Client: My target is an ACB domain-containing protein from Ditrysia: MSLDEQFSKVSTSVRNWKTTPSNDENLALYSLYKQATIGDVNIAEPSGMVENAKFKAWSGRKGISQDDAKKQYIDLAEKLAPKYA

The starting binder is this nanobody: EVQLVESGGGLVQPGGSLRLSCAASGFDDVWYYISWVRQAPGKGLEWIGRINDDGIARYNPSLKSLVTISRDNSKNTLYLQMNSLRAEDTATYYCARGDLIFARNPYGTDGLQYWGQGTTVTVSS

Computed backbone of the complex, before any changes:
Amino acid sequence: MSLDEQFSKVSTSVRNWKTTPSNDENLALYSLYKQATIGDVNIAEPSGMVENAKFKAWSGRKGISQDDAKKQYIDLAEKLAPKYA
Amino acid sequence: EVQLVESGGGLVQPGGSLRLSCAASGFDDVWYYISWVRQAPGKGLEWIGRINDDGIARYNPSLKSLVTISRDNSKNTLYLQMNSLRAEDTATYYCARGDLIFARNPYGTDGLQYWGQGTTVTVSS
């Protein structure tokens, strides 16, 4: 299974877990997902508490390559799956 | 901006079927879910089920045999198919969007932030 196929399968599974991770755990997954699919943050800092938290988490991944972000996403998801899947 | 518009409601006889539509727009990533929720007159909200961007649906176990949720991404439209309708299925039906990051329970109504105006279904002989 290629990195892209594994990332796609794992990211779908994470969004369908039976139990919701904490906000911090979800932001870690979200930020790696955005870095993996888009790369470095490419939007202006938004207003709004939720949107700003998402932006700051994504911004914190700046410089990580898309492939490395996919690997880190998969590793984090595997660590969390016993608790939330 | 997120926009949700339900349609397809109306009068249907007991035992009949009806398909509701939800025209949905304003999605900038996949970290959301869309739920169908209903509210019978004088009652609280009842979660029917949800669907993610990839078409995977989850259902309220008490309604699972009655309903099917699907989506057509080429039309940005979600559907609620209802079969074997009963008078107790009379309600206003909503589609609503939640954020997967901050949702406390993505299999309920508590985390739904954006709501359509609803479409009314009346099941009566």
């Amino acid at each position: 299974m290629s990195l892209d196929e594994q990332f796609s399968k794992v990211s779908t599974s994470v969004r369908n877990w039976k139990t919701t991770p904490s906000n911090d755990e979800n932001l870690a997954l979200y930020s790696l997902y955005k870095q993996a699919t888009i790369g470095d943050v490419n939007i202006a800092e938004p207003s709004g508490m939720v949107e700003n938290a998402k932006f700051k988490a994504w911004s914190g991944r700046k410089g990580i390559s898309q492939d490395d972000a996919k690997k880190q996403y998969i590793d984090l998801a595997e660590k969390l799956a016993p608790k939330y899947a | 901006e997120v926009q949700l518009v339900e349609s397809g409601g109306g009068l249907v006889q007991p035992g009949g079927s009806l398909r509701l539509s939800c025209a949905a727009s304003g999605f900038d990533d996949v970290w959301y879910y869309i739920s169908w929720v209903r509210q019978a007159p004088g009652k609280g909200l009842e979660w029917i089920g949800r669907i993610n961007d990839d078409g995977i649906a989850r259902y309220n176990p008490s309604l699972k045999s009655l309903v099917t949720i699907s989506r057509d991404n080429s039309k940005n439209t979600l559907y609620l198919q209802m079969n074997s309708l009963r008078a107790e299925d009379t309600a206003t039906y909503y589609c609503a969007r939640g954020d997967l990051i901050f949702a406390r329970n993505p299999y309920g109504t508590d985390g739904l932030q954006y709501w359509g105006q609803g479409t009314t279904v009346t099941v009566s002989s």

Where do they meet?

Consultant: On a mostly helical face. Numbering runs sequentially along each chain, with no antibody scheme. The binder's CDR1 lies against target Tyr30, Tyr33 and Lys34, its CDR2 meets target Arg15 and Asn16, and its CDR3 covers target Asn26, Leu27, Val50 and Lys54. Every structure and effect on binding here comes from computation, not experiment.

Client: Suppose the binder carries L100H. Does it bind more poorly?

Consultant: Yes, it is predicted to. In CDR3, Leu100 rests against target Arg15, and its backbone hydrogen-bonds to target Asn26. The histidine variant has no reliable pose, but a polar ring may suit arginine's hydrocarbon stem less well. The starting design remains the reference, our best so far.

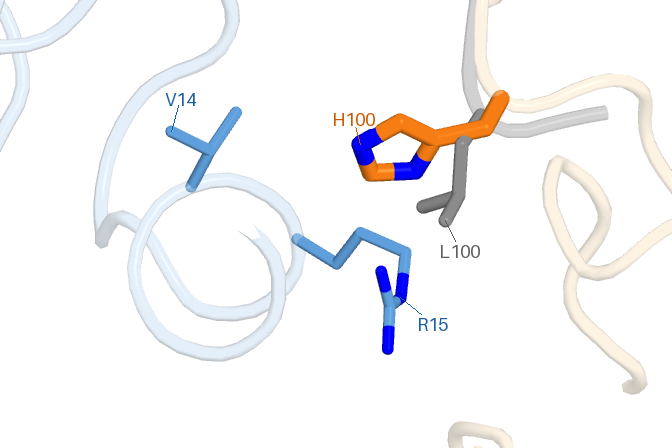
L100H is shown with the old side chain gray, the new one orange, and target Val14 and Arg15 blue. Only one of the repeated predictions is pictured each time, with dashes for its possible hydrogen bonds; the discussion ignores those that don't recur across predictions.

Client: Give a verdict on F102L: tighter, looser or the same?

Consultant: Looser, by prediction. Phe102 in CDR3 lies across target Asn23, Leu27 and Val50. Leucine is also hydrophobic but may be too small to span them, though its placement is uncertain.

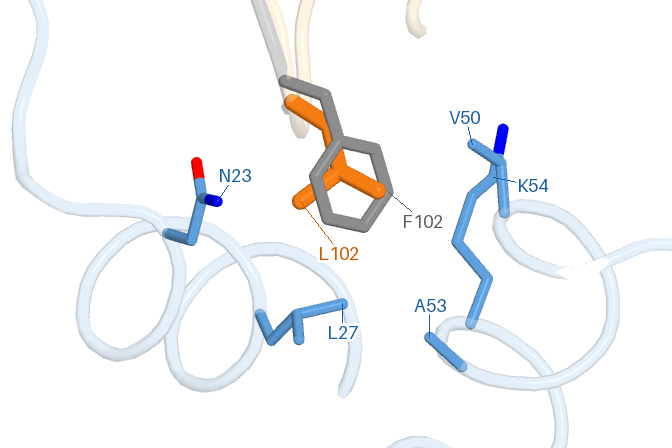
F102L appears with target Asn23, Leu27 and Val50.

Client: True or false: D29F costs some binding.

Consultant: True, and the computed loss is large. Asp29 in CDR1 forms a salt bridge with target Lys34. The variant cannot be placed confidently, but phenylalanine has no charge to offer, which probably matters.

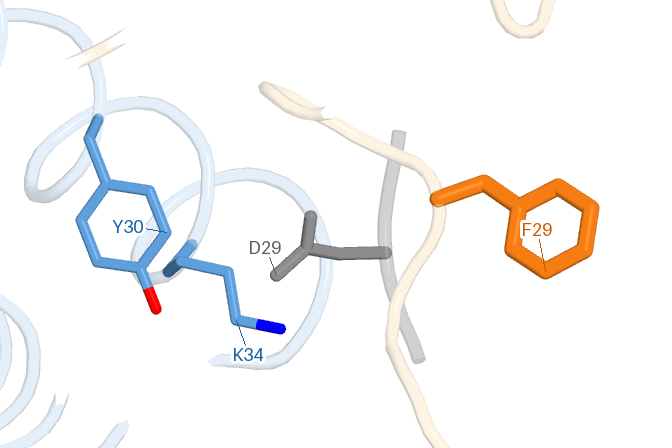
D29F is drawn beside target Tyr30 and Lys34.

Client: Tell me whether I56Y affects binding.

Consultant: It doesn't appear to in the predictions. Either side chain at this CDR2 position leans on target Asn16, so the ring seems to add little. Ile56 stays.

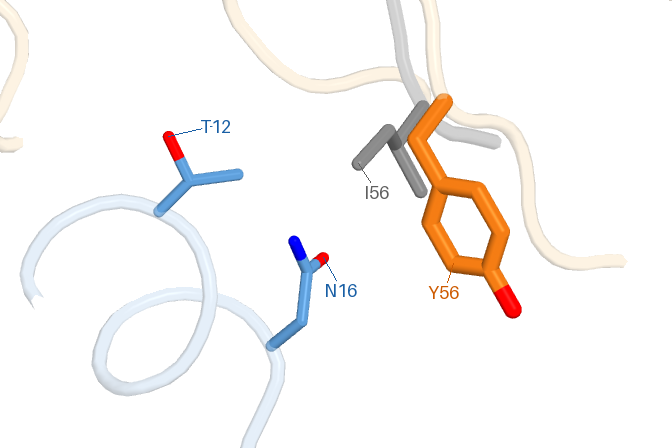
I56Y is shown near target Thr12 and Asn16.

Client: With I101E, would this be a poorer binder?

Consultant: Yes, a far poorer one is expected. Ile101 in CDR3 nestles among target Asn26, Leu27, Tyr30 and Lys54, its backbone hydrogen-bonded to that asparagine. Glutamate yields no dependable pose. Burying a charge there is probably costly, even with a lysine nearby.

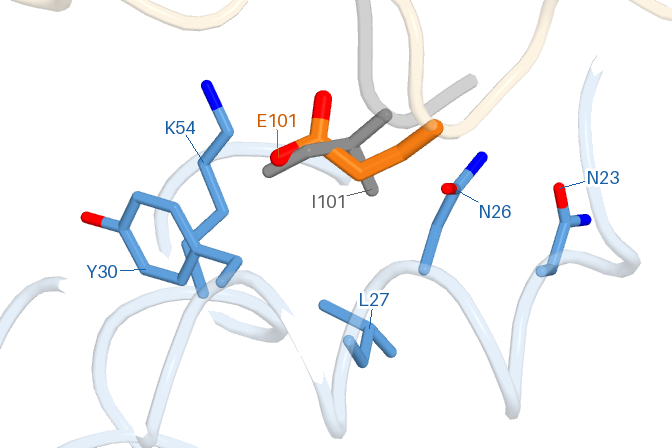
I101E sits among target Asn26, Leu27, Tyr30 and Lys54.

Client: Your verdict on A103D?

Consultant: Tighter, as modelled. Ala103 in CDR3 only grazes target Thr20, whereas Asp103 hydrogen-bonds to it through the backbone. Binder Arg58 also gains a hydrogen bond to the backbone of target Trp17. The benefit may reflect better loop seating more than the charge itself. This variant becomes the reference.

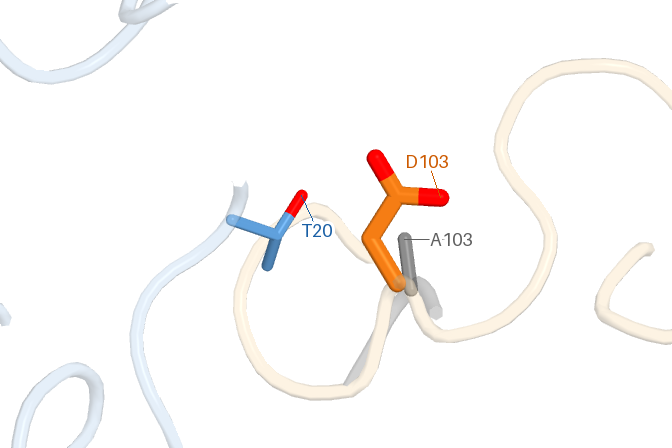
A103D appears next to target Thr20.

Client: True or false: N52H weakens binding.

Consultant: False; predicted binding is retained. Like Asn52, histidine in this CDR2 position hydrogen-bonds to target Asn16 and the backbone of target Arg15. It and binder Asp54 now press against that asparagine, perhaps offsetting the lost contacts of binder Asp54, Ile56 and Arg58 with target Thr12, Asn16 and Trp17, respectively. The reference keeps Asn52.

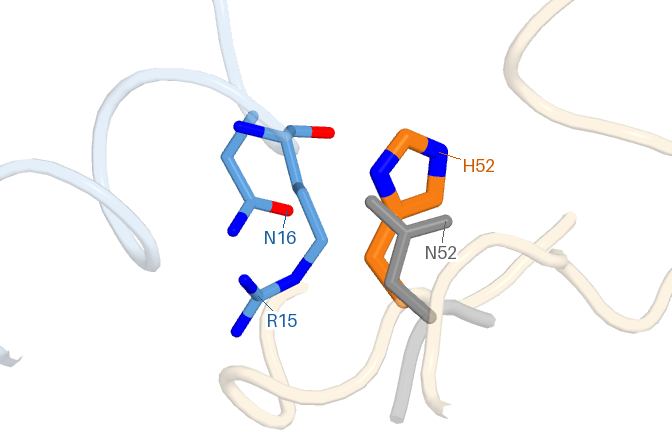
N52H is drawn with target Arg15 and Asn16.

Client: Does R104Q affect binding?

Consultant: It seems to: computed binding weakens. Arg104 in CDR3 hydrogen-bonds to target Asn23 and the backbone of target Pro21, and the shorter glutamine keeps only the first bond. The contacts lost with N52H also go, so arginine's reach may help steady the wider interface.

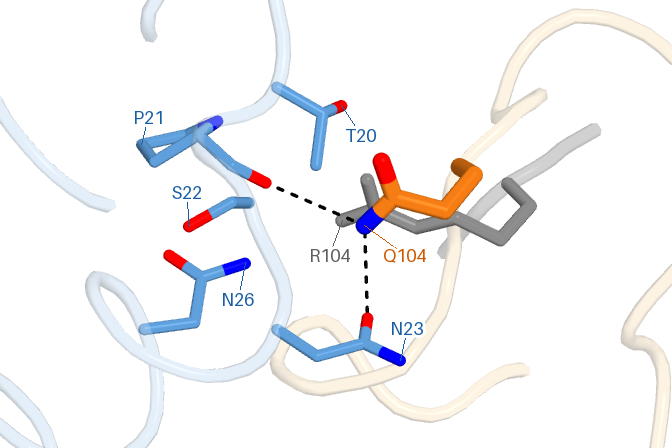
R104Q is shown beside target Pro21, Ser22 and Asn23.

Client: Suppose L100K is present. Is binding poorer?

Consultant: Yes, far poorer in the prediction, with no trustworthy pose. Lysine would put a positive charge where Leu100 touches target Arg15, so repulsion is a plausible cause.

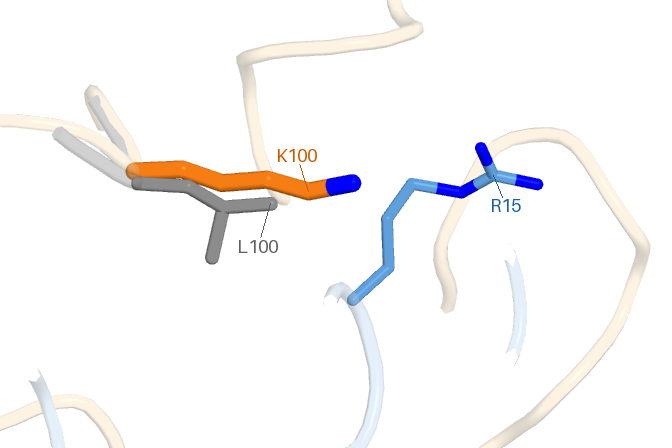
L100K appears alongside target Arg15.

Client: Tighter, looser or the same with I101N?

Consultant: Much looser, by prediction. The new contacts are uncertain, but asparagine is neutral, which suggests that polarity even without charge is unwelcome where Ile101 meets target Leu27 and Tyr30.

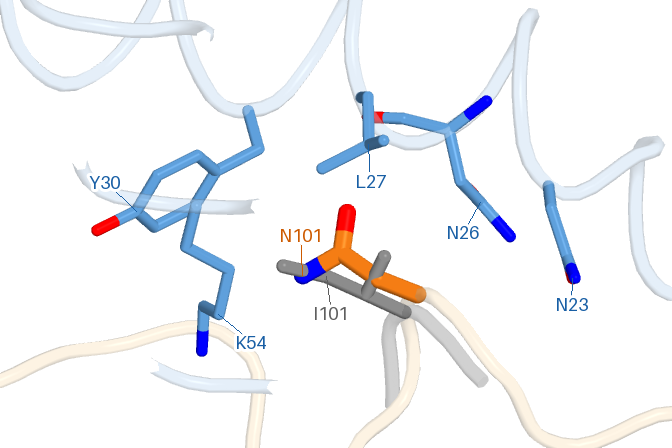
I101N is drawn among target Asn26, Leu27 and Tyr30.

Client: True or false: F102M sacrifices binding.

Consultant: True, a large loss is predicted. Methionine still reaches target Asn23, Leu27 and Val50, so the local contacts don't explain it. Elsewhere, binder Trp31 loses target Leu29 and binder Arg58 loses target Trp17, although binder Arg97 escapes the like charge of target Lys54. A flexible chain may seat the binder less well than a rigid ring.

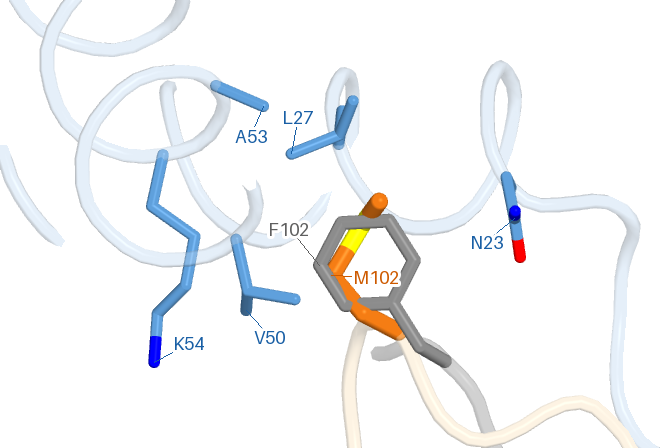
F102M is shown with target Asn23, Leu27 and Val50.

Client: Tell me whether V30P changes binding.

Consultant: It seems to: modelled binding improves. Proline keeps valine's contacts with target Arg15 and Tyr33, and binder Asp29 now also lies against target Lys34. Binder Asn52 and Arg58 lose their hydrogen bonds to the target's backbone, but proline may compensate by holding CDR1 in a suitable shape. The reference is now V30P/A103D.

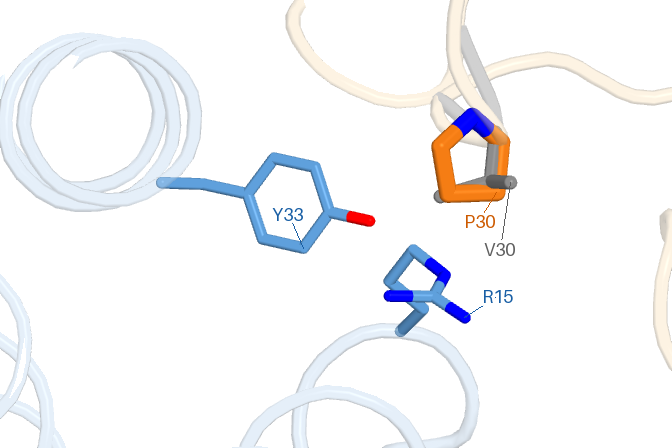
V30P appears near target Arg15 and Tyr33.

Client: Would W31Y make a poorer binder?

Consultant: Yes, a much poorer one, as computed. Trp31 in CDR1 contacts target Arg15, Leu29, Tyr30 and Tyr33. Tyrosine gains a hydrogen bond to target Tyr73 but loses the leucine, suggesting that filling this pocket matters more than the added bond.

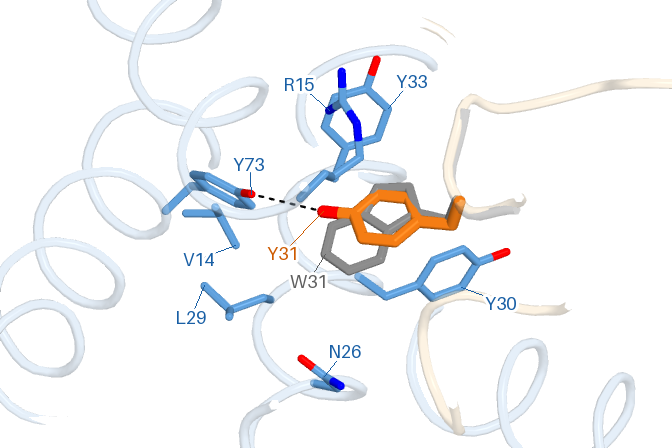
W31Y is drawn with target Leu29, Tyr30, Tyr33 and Tyr73.

Client: What is the verdict on F102T?

Consultant: Looser, in the model. Threonine loses phenylalanine's contact with target Leu27 and only brushes target Asn23 and Val50. Binder Asp99 picks up a contact with that valine, apparently too little to replace the ring.

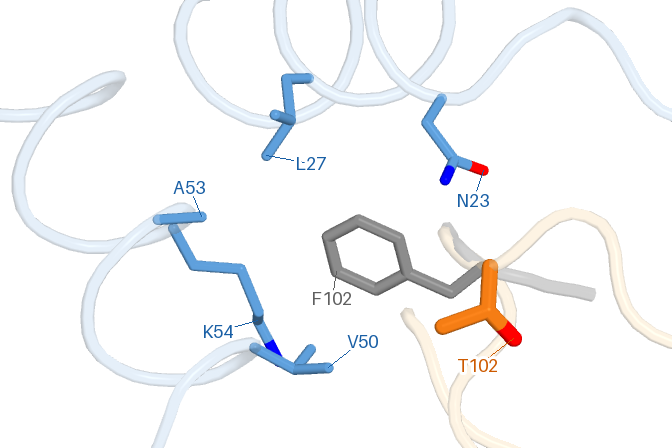
F102T is shown near target Asn23, Leu27 and Val50.

Client: True or false: I101V costs binding.

Consultant: False; it is predicted to gain. Valine keeps the backbone hydrogen bond to target Asn26 and all of isoleucine's packing partners. Binder Asp99 now nestles against target Lys54 and binder Phe102 reaches target Ala53, though binder Asp53 loses its salt bridge with target Arg15. The smaller side chain may let CDR3 settle closer. The reference becomes V30P/I101V/A103D.

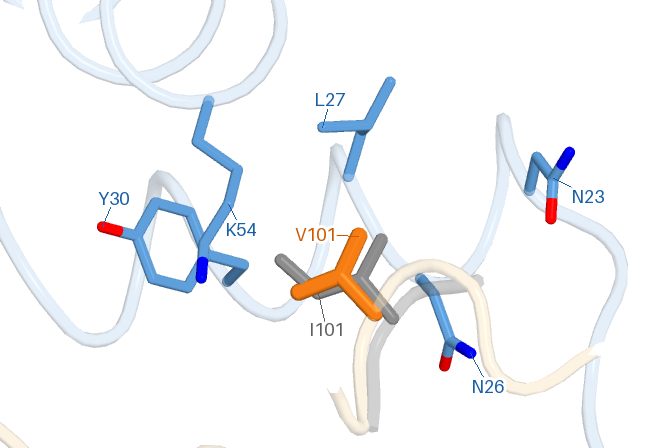
I101V sits among target Asn26, Leu27, Tyr30 and Lys54.

Client: Does Q113L make a difference to binding?

Consultant: It doesn't appear to, as modelled. Gln113 in CDR3 skims target Val50 and Glu51. Leucine makes fuller contact with that valine, while binder Ile56 loses target Asn16, possibly an even trade. The swap is not kept.

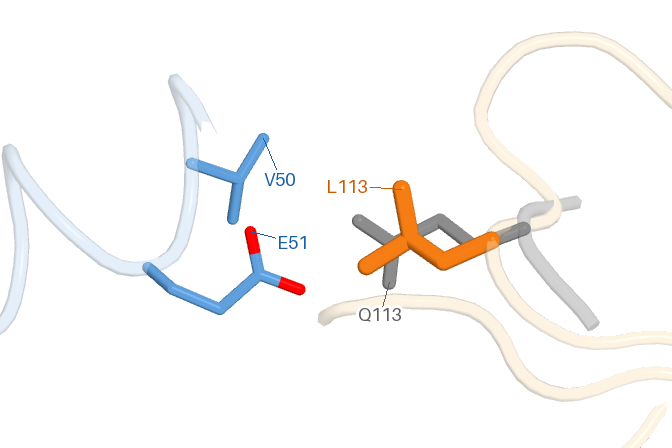
Q113L appears beside target Val50 and Glu51.

Client: Suppose the swap is W31S. Is the binder poorer?

Consultant: Yes, predicted binding falls sharply. Of tryptophan's partners, serine keeps only target Tyr30, adding a hydrogen bond to target Lys54. Binder Asp29 shifts toward those same residues, while binder Pro30 loses target Arg15 and binder Asp99 loses its packing against the lysine. New polar contacts seem unable to make up for a vacated pocket.

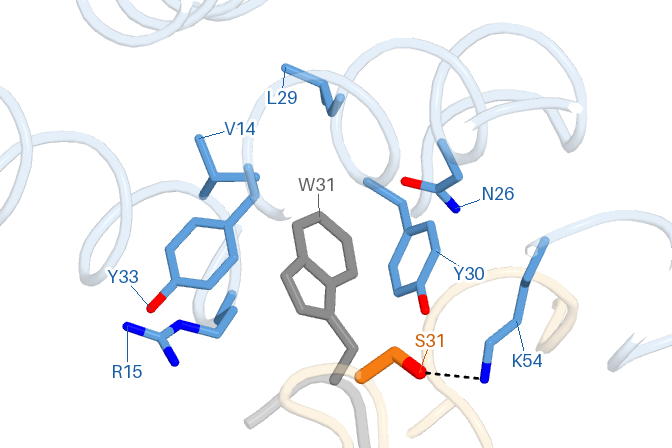
W31S is drawn with target Arg15, Leu29, Tyr30 and Lys54.

Client: And W31Y on the current reference: tighter, looser or the same?

Consultant: Looser, by prediction. Tyrosine again trades target Leu29 for a hydrogen bond to target Tyr73. This time binder Asp29 gains a hydrogen bond to target Tyr30, which may be why the loss is less severe than before.

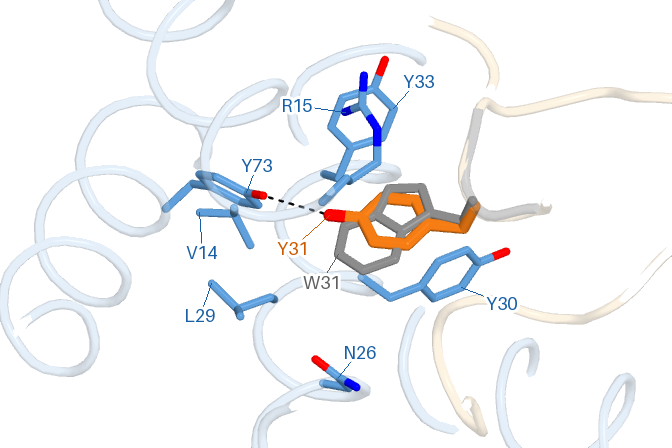
W31Y is shown among target Leu29, Tyr30, Tyr33 and Tyr73.

Client: Which design is best overall?

Consultant: V30P/I101V/A103D, which has a confidently modelled interface and is predicted to bind far better than the start: EVQLVESGGGLVQPGGSLRLSCAASGFDDPWYYISWVRQAPGKGLEWIGRINDDGIARYNPSLKSLVTISRDNSKNTLYLQMNSLRAEDTATYYCARGDLVFDRNPYGTDGLQYWGQGTTVTVSS

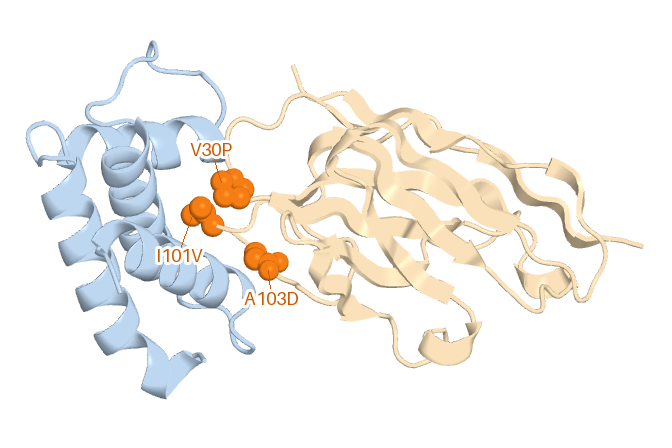
The whole complex shows the target in pale blue and the binder in pale orange, with the V30P/I101V/A103D side chains as orange spheres.

Client: So what does this target want from a binder?

Consultant: The predictions favor a hydrophobic core with polar contacts around it. In the binder, that means tryptophan at 31 reaching target Leu29, leucine at 100 against target Arg15, a compact branched hydrophobe such as valine at 101, and phenylalanine at 102 across target Leu27 and Val50.

Around that core, they favor an acidic binder residue 29 facing target Lys34, proline at 30, aspartate at 103 and arginine at 104. Binder Asp99 also pairs with target Lys54, though no variant tests it. Binder positions 52, 56 and 113 each tolerate the one swap tried.

They disfavor polar or charged side chains at binder positions 100 and 101, and smaller replacements for the rings at 31 and 102, even when a new hydrogen bond comes in exchange.